# Substitutions in a nanobody against arsenate reductase

The target is arsenate reductase (glutaredoxin) from Flavobacteriales.

Target sequence: MSEYTIYHNPRCSKSREALSYLENNQLKYRVVRYLDEALTFEDLQEVLDKLDIEAIELVRTNEKIWKEQFADKELDEDEIIFSMLEYPQLIQRPIIVLNDRAVIGRPTNQIEELRK

Starting nanobody, numbered sequentially along the chain: QVQLQESGGGSVQAGGSLKLSCAASGRTFKMSFVGWFRQAPGQDREFVATINWEGGTHYADSVKGRFTISRDNAKNTGYLQMNSLKPEDTAVYYCAAFVADEDDPGITYFYWGQGTQVTVSS

In silico complex, binder last:
């Protein structure tokens, strides 16, 4: 039976909702608290590949730090990833991974795509 | 204005070692994340290694066990010790870092270095 990974921020309602979805459906999972334990550059590359999105699509662009330091710059993929390592609050959440696929759980029913 | 400058590149035979340095100049307070990237001719730039302020390190699989990233926070300098070098390690190596200004240490800005050539011959 395959194990889900949830990149979790307990202060985020959508992240808590996603965790409850996994529990209520009795799905096997592990939790990564990415604000407490730093992700690596390769971790983010892997997550982006599984999500099948560009790095900018994973960024919470409404964050004050993004608007002040990054929003008006032309950043390449590596620079955006490095920014999310420096400021992990920029990372969109929750991220739910199963095997080689991932979704951003916004809305929470996006997790159903991983079960197909 | 902050600048990052790499040094320590050069030519070595396969199996050799080099130690790269990345020094921040100007009015700097703190180098936060320090990273090394490399780019061979005609290839995309690739991640090599990172070190955070606390000293936590991570490496690309291609260099793990052969390269060691380190830092000297008092000198605002990052290092990349490269051992057991292979011809496929030949590239221009770039350091990258978030660096805080002494006057505004709560805010970091992203910088690239100029690059230093590493050539490994068989």
């Amino acid at each position: 039976m395959s194990e889900y990974t949830i990149y979790h921020n307990p202060r985020c309602s959508k992240s808590r909702e996603a965790l409850s979805y996994l529990e209520n459906n009795q799905l096997k999972y592990r939790v990564v608290r990415y604000l407490d334990e730093a992700l690596t550059f390769e971790d983010l590359q892997e997550v982006l590949d599984k999500l099948d999105i560009e790095a900018i699509e994973l960024v919470r662009t409404n964050e004050k730090i993004w608007k002040e330091q990054f929003a008006d710059k032309e950043l390449d993929e590596d620079e955006i990833i490095f920014s999310m390592l420096e400021y992990p609050q920029l990372i969109q959440r929750p991220i739910i991974v199963l095997n080689d696929r991932a979704v951003i759980g916004r809305p929470t029913n996006q997790i159903e795509e991983l079960r197909k | 204005q902050v600048q990052l400058q790499e040094s320590g590149g050069g030519s070595v035979q396969a199996g050799g070692s080099l130690k790269l340095s990345c020094a921040a100049s100007g009015r700097t307070f703190k180098m936060s994340f320090v990273g090394w990237f490399r780019q061979a001719p005609g290839q995309d730039r690739e991640f090599v290694a990172t070190i955070n302020w606390e000293g936590g390190t991570h490496y690309a699989d291609s260099v793990k066990g052969r390269f060691t990233i380190s830092r000297d926070n008092a000198k605002n300098t990052g290092y990349l010790q490269m051992n057991s070098l292979k011809p496929e390690d030949t590239a221009v190596y770039y350091c990258a870092a978030f660096v805080a200004d002494e006057d505004d240490p709560g805010i970091t800005y992203f910088y690239w270095g100029q690059g230093t050539q590493v050539t490994v011959s068989s």

All structures and outcomes here are computed predictions, and none has been tested experimentally.

## I107R

Binder I107, in CDR3, only grazes target Q69. With I107R, predicted affinity is higher than that of the starting design. The arginine packs against target I65 and forms a salt bridge with E68, so its reach and positive charge probably suit this acidic patch. This candidate becomes the baseline.

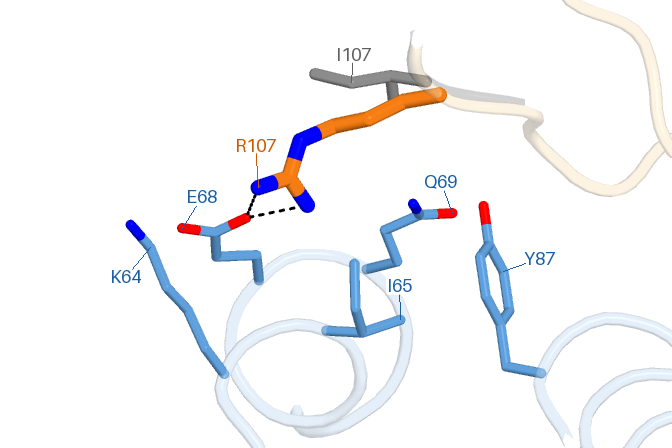
I107R near target I65, E68 and Q69, with the old side chain gray, the new one orange and target residues blue. Each close-up shows one of several predicted models, with close polar atoms joined by dashes; the description keeps to bonds found in a majority of the models.

## F98K

Binder F98, in CDR3, lies against target F70, F82, S83, E86 and Y87. In short, F98K likely binds far worse and is dropped. No reliable pose emerges, but burying a charge among aromatic rings is a plausible cost.

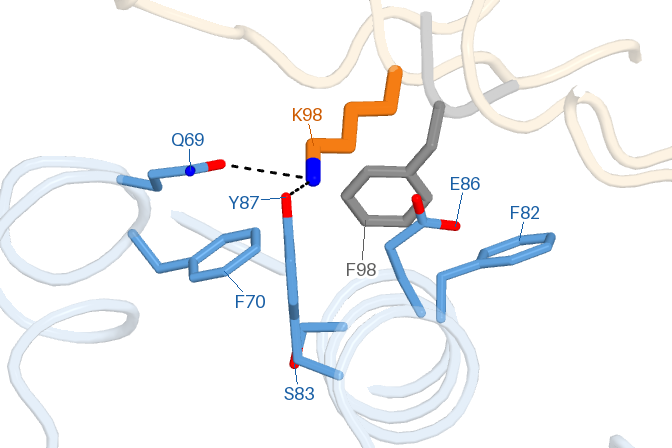
F98K with target F70, F82, S83, E86 and Y87.

## D104S and Y109D

In CDR3, D104 has no consistent target contact, while Y109 rests on target Q69. According to the prediction, D104S with Y109D makes the binder better at holding the target, and both join the baseline.

S104 stays free, and D109 only skims target Q69 and K73. Binder R45 gains packing on target D78, and binder D61 gains a backbone hydrogen bond to target E42, despite their like charges. The R107 salt bridge and T108's packing on target E86 disappear. These mixed changes single out neither substitution.

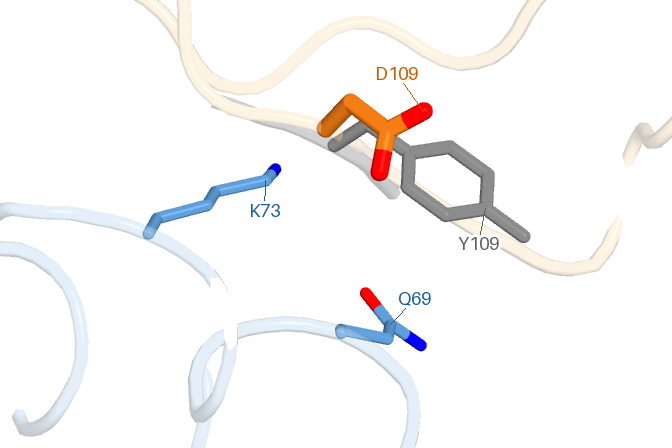
Y109D with target Q69 and K73.

## F33L

Binder F33, in CDR1, contacts target F82, L85 and E86. What follows from F33L is a large enhancement of predicted binding, and it is carried forward. Leucine still packs against target F82 and L85 and makes a backbone hydrogen bond to E86, while binder F37 now reaches target F82. The smaller hydrophobic side chain may let the surfaces settle closer.

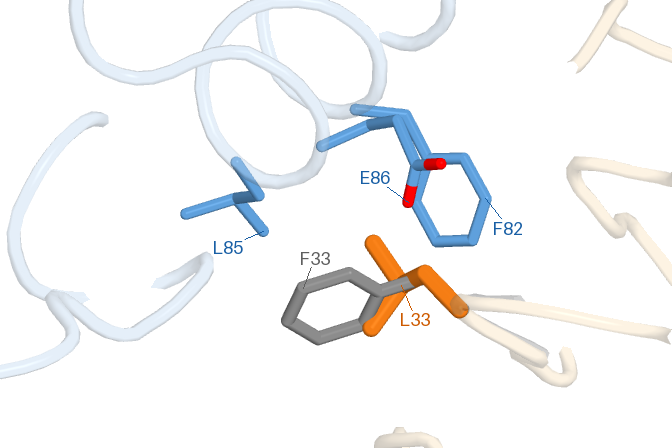
F33L with target F82, L85 and E86.

## F98V and D109E

Binder F98 spans the target patch around F70, F82 and Y87, and binder D109 brushes target Q69. With F98V and D109E, modelled affinity is far lower than the baseline's, so neither is kept. Valine retains only target F82, while E109 forms a salt bridge with target K73. Lost packing probably outweighs the new ion pair, although the substitutions are not separated.

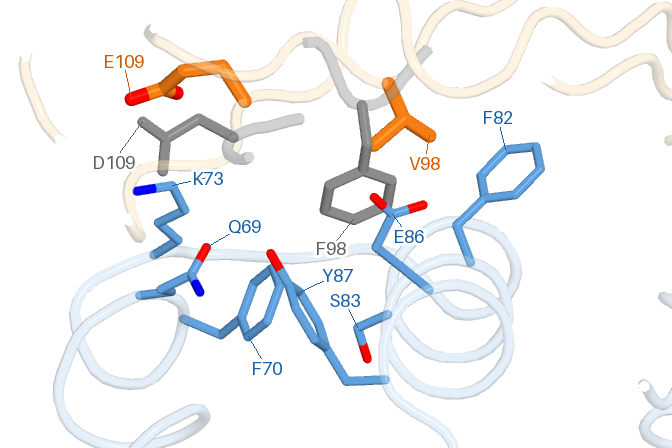
F98V and D109E with target F70, K73, F82 and Y87.

## S32D

Binder S32, in CDR1, hydrogen-bonds to target E86. For S32D, the likely result is little change in binding, and the baseline stands. Aspartate packs against target E86 instead, which may offset the lost bond and the neighboring negative charges.

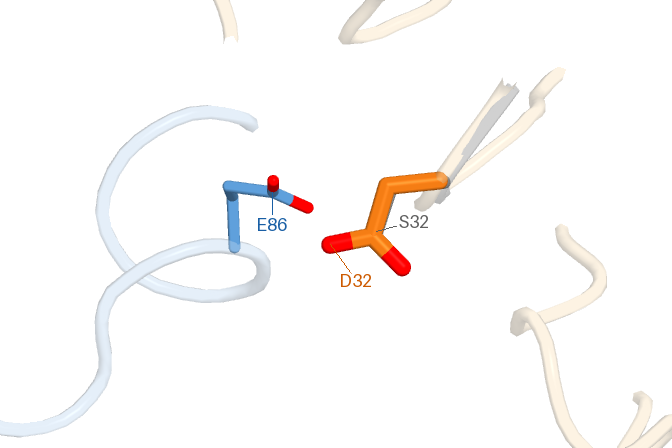
S32D with target E86.

## F98L

The ring of binder F98 touches target F70, F82, S83, E86 and Y87. The prediction has F98L holding the target less well, so F98 stays. Leucine misses target S83 and Y87, and binder T108 loses hydrogen bonds to target E86 and Y87. Hydrophobicity without the ring's breadth appears insufficient.

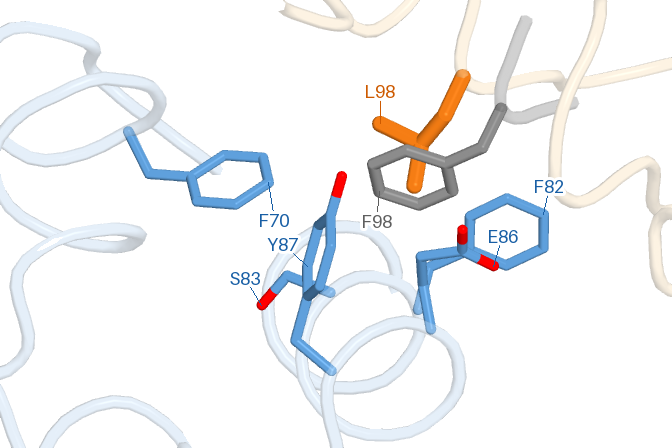
F98L with target F70, F82, S83, E86 and Y87.

## F110Y

Binder F110, in CDR3, sits against target E79 and F82. F110Y adds a hydroxyl, and the computed consequence is impaired binding, leaving the baseline unchanged. Tyrosine trades target F82 for L75, and binder T108 loses its backbone hydrogen bond to target Q69. Accommodating the hydroxyl may displace the ring.

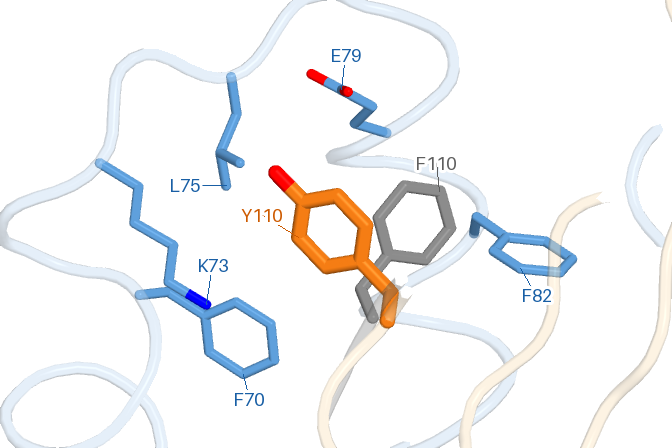
F110Y with target L75, E79 and F82.

## F98W and R107F

Binder F98 occupies the target's aromatic patch, and binder R107 now leans on target Q69. Predicted affinity with F98W and R107F is below the baseline's, and the pair is set aside. Tryptophan preserves the phenylalanine's contacts and hydrogen-bonds to the backbone of target F82, while F107 packs against target I65 and Q69. These contacts do not explain the decline.

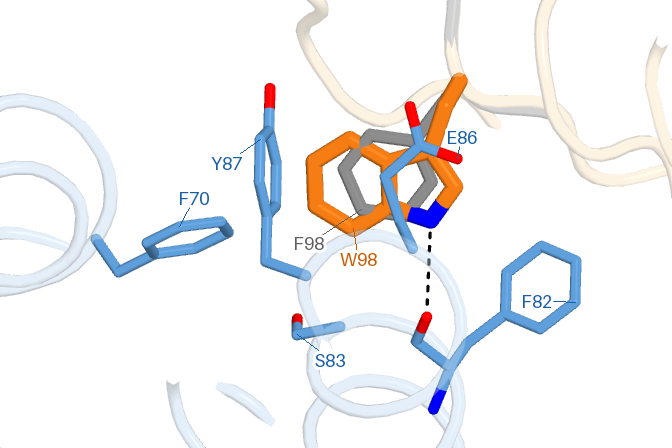
F98W with target F70, F82, S83, E86 and Y87.

## A97P

Binder A97, near the base of CDR3, has marginal contact with target F82. In brief, A97P is expected to bind much worse and is not retained. Proline makes no steady contact, binder A96 loses target F82, and binder F98 loses target Y87. Its constrained backbone probably shifts both neighbors.

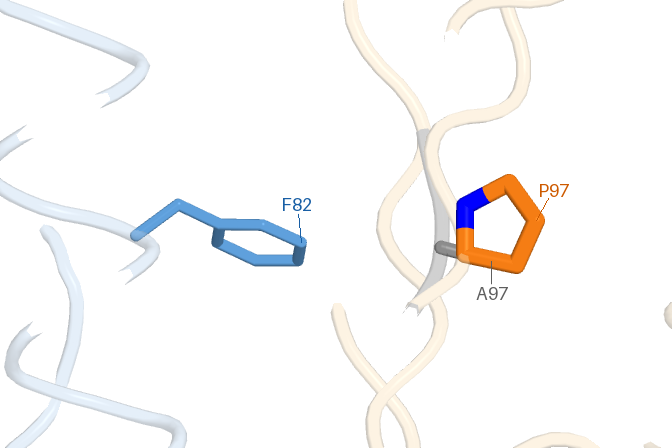
A97P with target F82.

## G35T and Y59F

Binder G35 in CDR1 lightly touches target F82, as binder Y59 in CDR2 does target E42. As modelled, G35T with Y59F makes the binder far worse at holding the target, and the baseline stays. Threonine presses on target F82, while F59 remains peripheral. Crowding at position 35 is plausible, but neither substitution is tested alone.

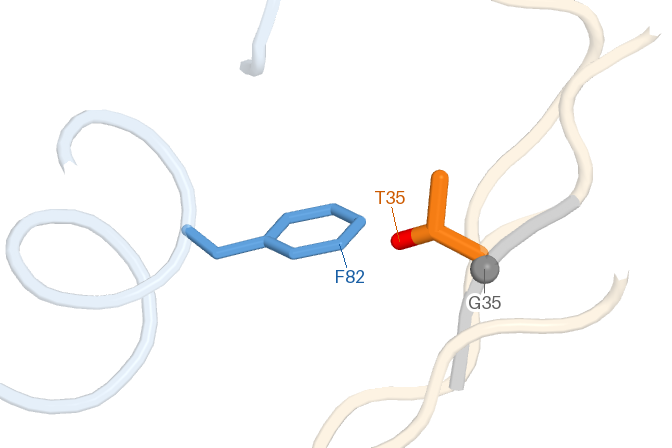
G35T with target F82.

## S32Y and A96Q

Binder S32 hydrogen-bonds to target E86, and A96 in CDR3 packs against target F82. S32Y and A96Q together bring a large impairment of predicted binding and are discarded. The complex cannot be modelled confidently. Either larger side chain might obstruct the fit.

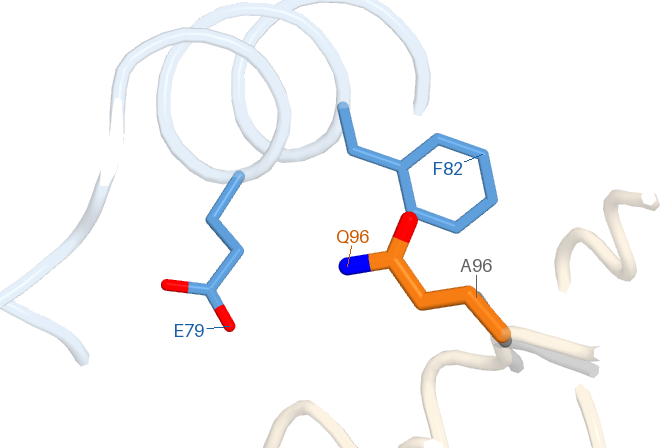
A96Q with target E79 and F82.

## G35N and Y59K

Binder G35 and Y59 scarcely contact target F82 and E42, respectively. With G35N and Y59K, computed affinity is much lower, and the baseline holds. Asparagine packs against target F82, while lysine only grazes target E42. This again suggests little room at position 35, though a cost from replacing Y59 remains possible.

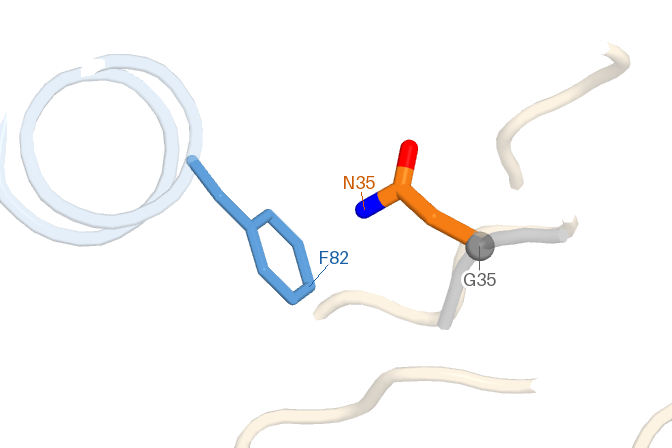
G35N with target F82.

## A96Q

The methyl group of binder A96 meets target F82. For A96Q alone, the forecast is worse binding, so alanine stays. Glutamine still touches target F82, but binder F110 no longer does. Its bulk or polarity seems to cost more than is gained from salt bridges of binder R107 and D109 with target E68 and K73.

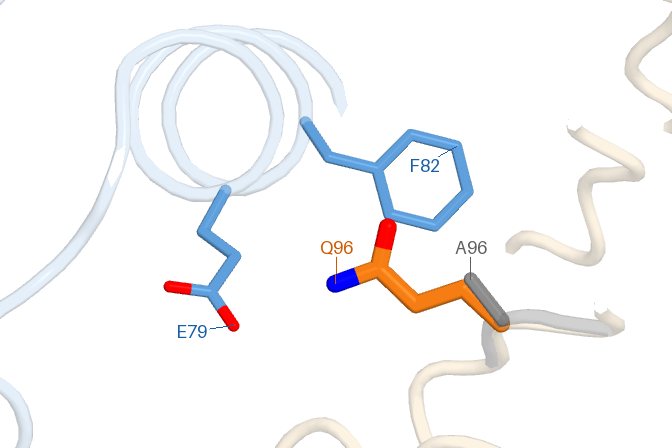
A96Q with target E79 and F82.

## A96T

A96T places a short, branched side chain where alanine contacts target F82. The prediction leaves the binder about as good at holding the target, and the baseline keeps A96. Threonine maintains the contact, while binder F37 and F110 lose target F82. New packing of F110 on target F70 and L75 may compensate, and threonine is probably easier to accommodate than glutamine.

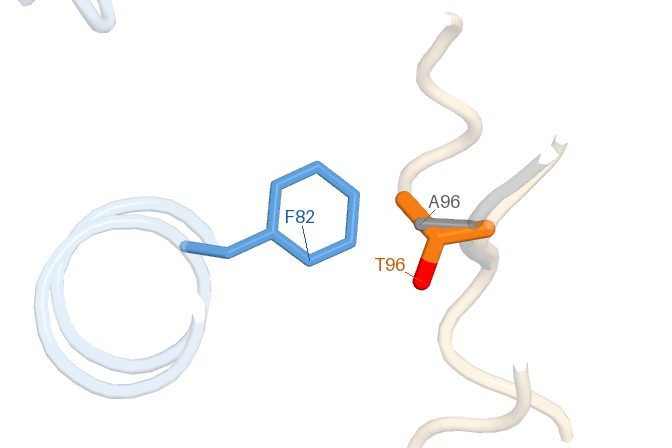
A96T with target F82.

## F98K on the updated baseline

Binder F98 still contacts target F70, F82, S83, E86 and Y87. In this background, F98K leads to severely impaired predicted binding and is rejected. Lysine forms a salt bridge with target E86, but the ring's packing vanishes, and binder L33 and A96 also lose contacts. An ion pair seems a poor replacement for that packing.

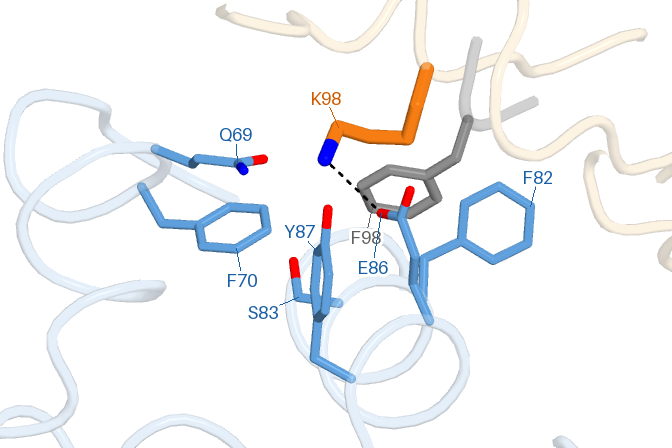
F98K with target F70, F82, S83, E86 and Y87.

## L33S

Binder L33 packs against target F82 and L85 and has a backbone hydrogen bond to E86. The L33S candidate has lower predicted affinity than the baseline and is not adopted. Serine adds a hydrogen bond to target E86 but loses L85, and binder F37 loses target F82. Moderate hydrophobic bulk appears more valuable here than another polar contact.

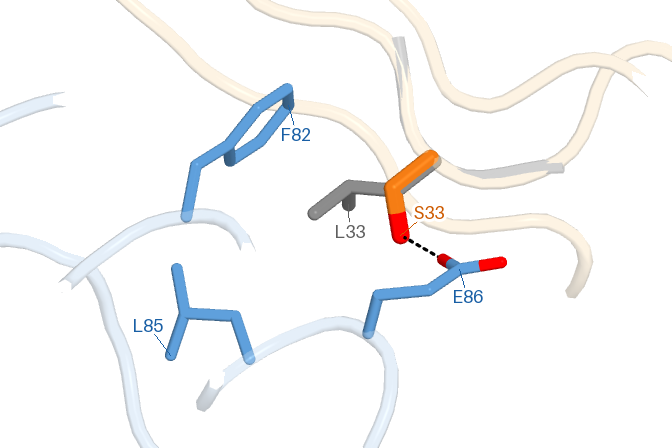
L33S with target F82, L85 and E86.

## I107R, D104S, Y109D and F33L combined

The best design carries these four substitutions. It is predicted to bind far better than the starting nanobody, with a confidently modelled interface.

Final sequence: QVQLQESGGGSVQAGGSLKLSCAASGRTFKMSLVGWFRQAPGQDREFVATINWEGGTHYADSVKGRFTISRDNAKNTGYLQMNSLKPEDTAVYYCAAFVADEDSPGRTDFYWGQGTQVTVSS

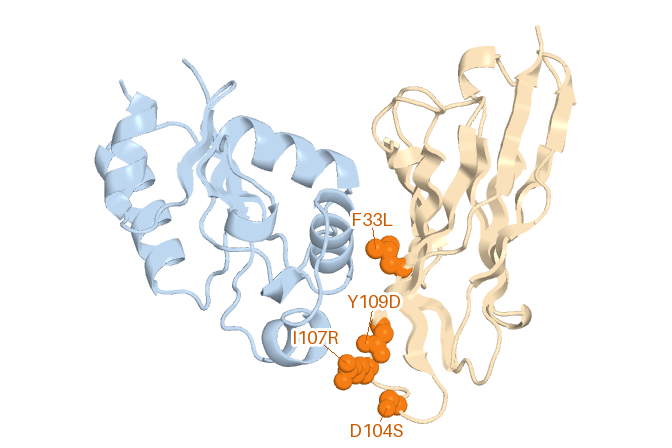
The final complex, with the target pale blue, the binder pale orange and the substituted side chains as orange spheres.

## What the predictions favor

The predictions favor a snug, mostly hydrophobic surface around F82 on a target helix, supplied by binder L33, F37, T50, A96, F98 and F110. Among the residues tried, phenylalanine fares best at binder positions 98 and 110, leucine beats both phenylalanine and serine at 33, and a small alanine or threonine suits 96.

Polar contacts surround this core. Binder S32 and T108 hydrogen-bond to target E86, although position 32 tolerates aspartate, and T108 also bonds to target Q69 and Y87. In the binder framework, R45 pairs with target D76 and D78, W112 bonds to target E79, and F37 and F47 cover target F41. T108 and these framework residues are never varied, so their value is inferred from contacts alone. Arginine is favored over isoleucine at binder position 107, though its salt bridge does not persist.

The predictions disfavor charge or smaller side chains at binder position 98, a hydroxyl at 110, proline at 97, glutamine at 96 and, less certainly, replacing G35. Extra salt bridges do not rescue candidates that disturb the packing around target F82.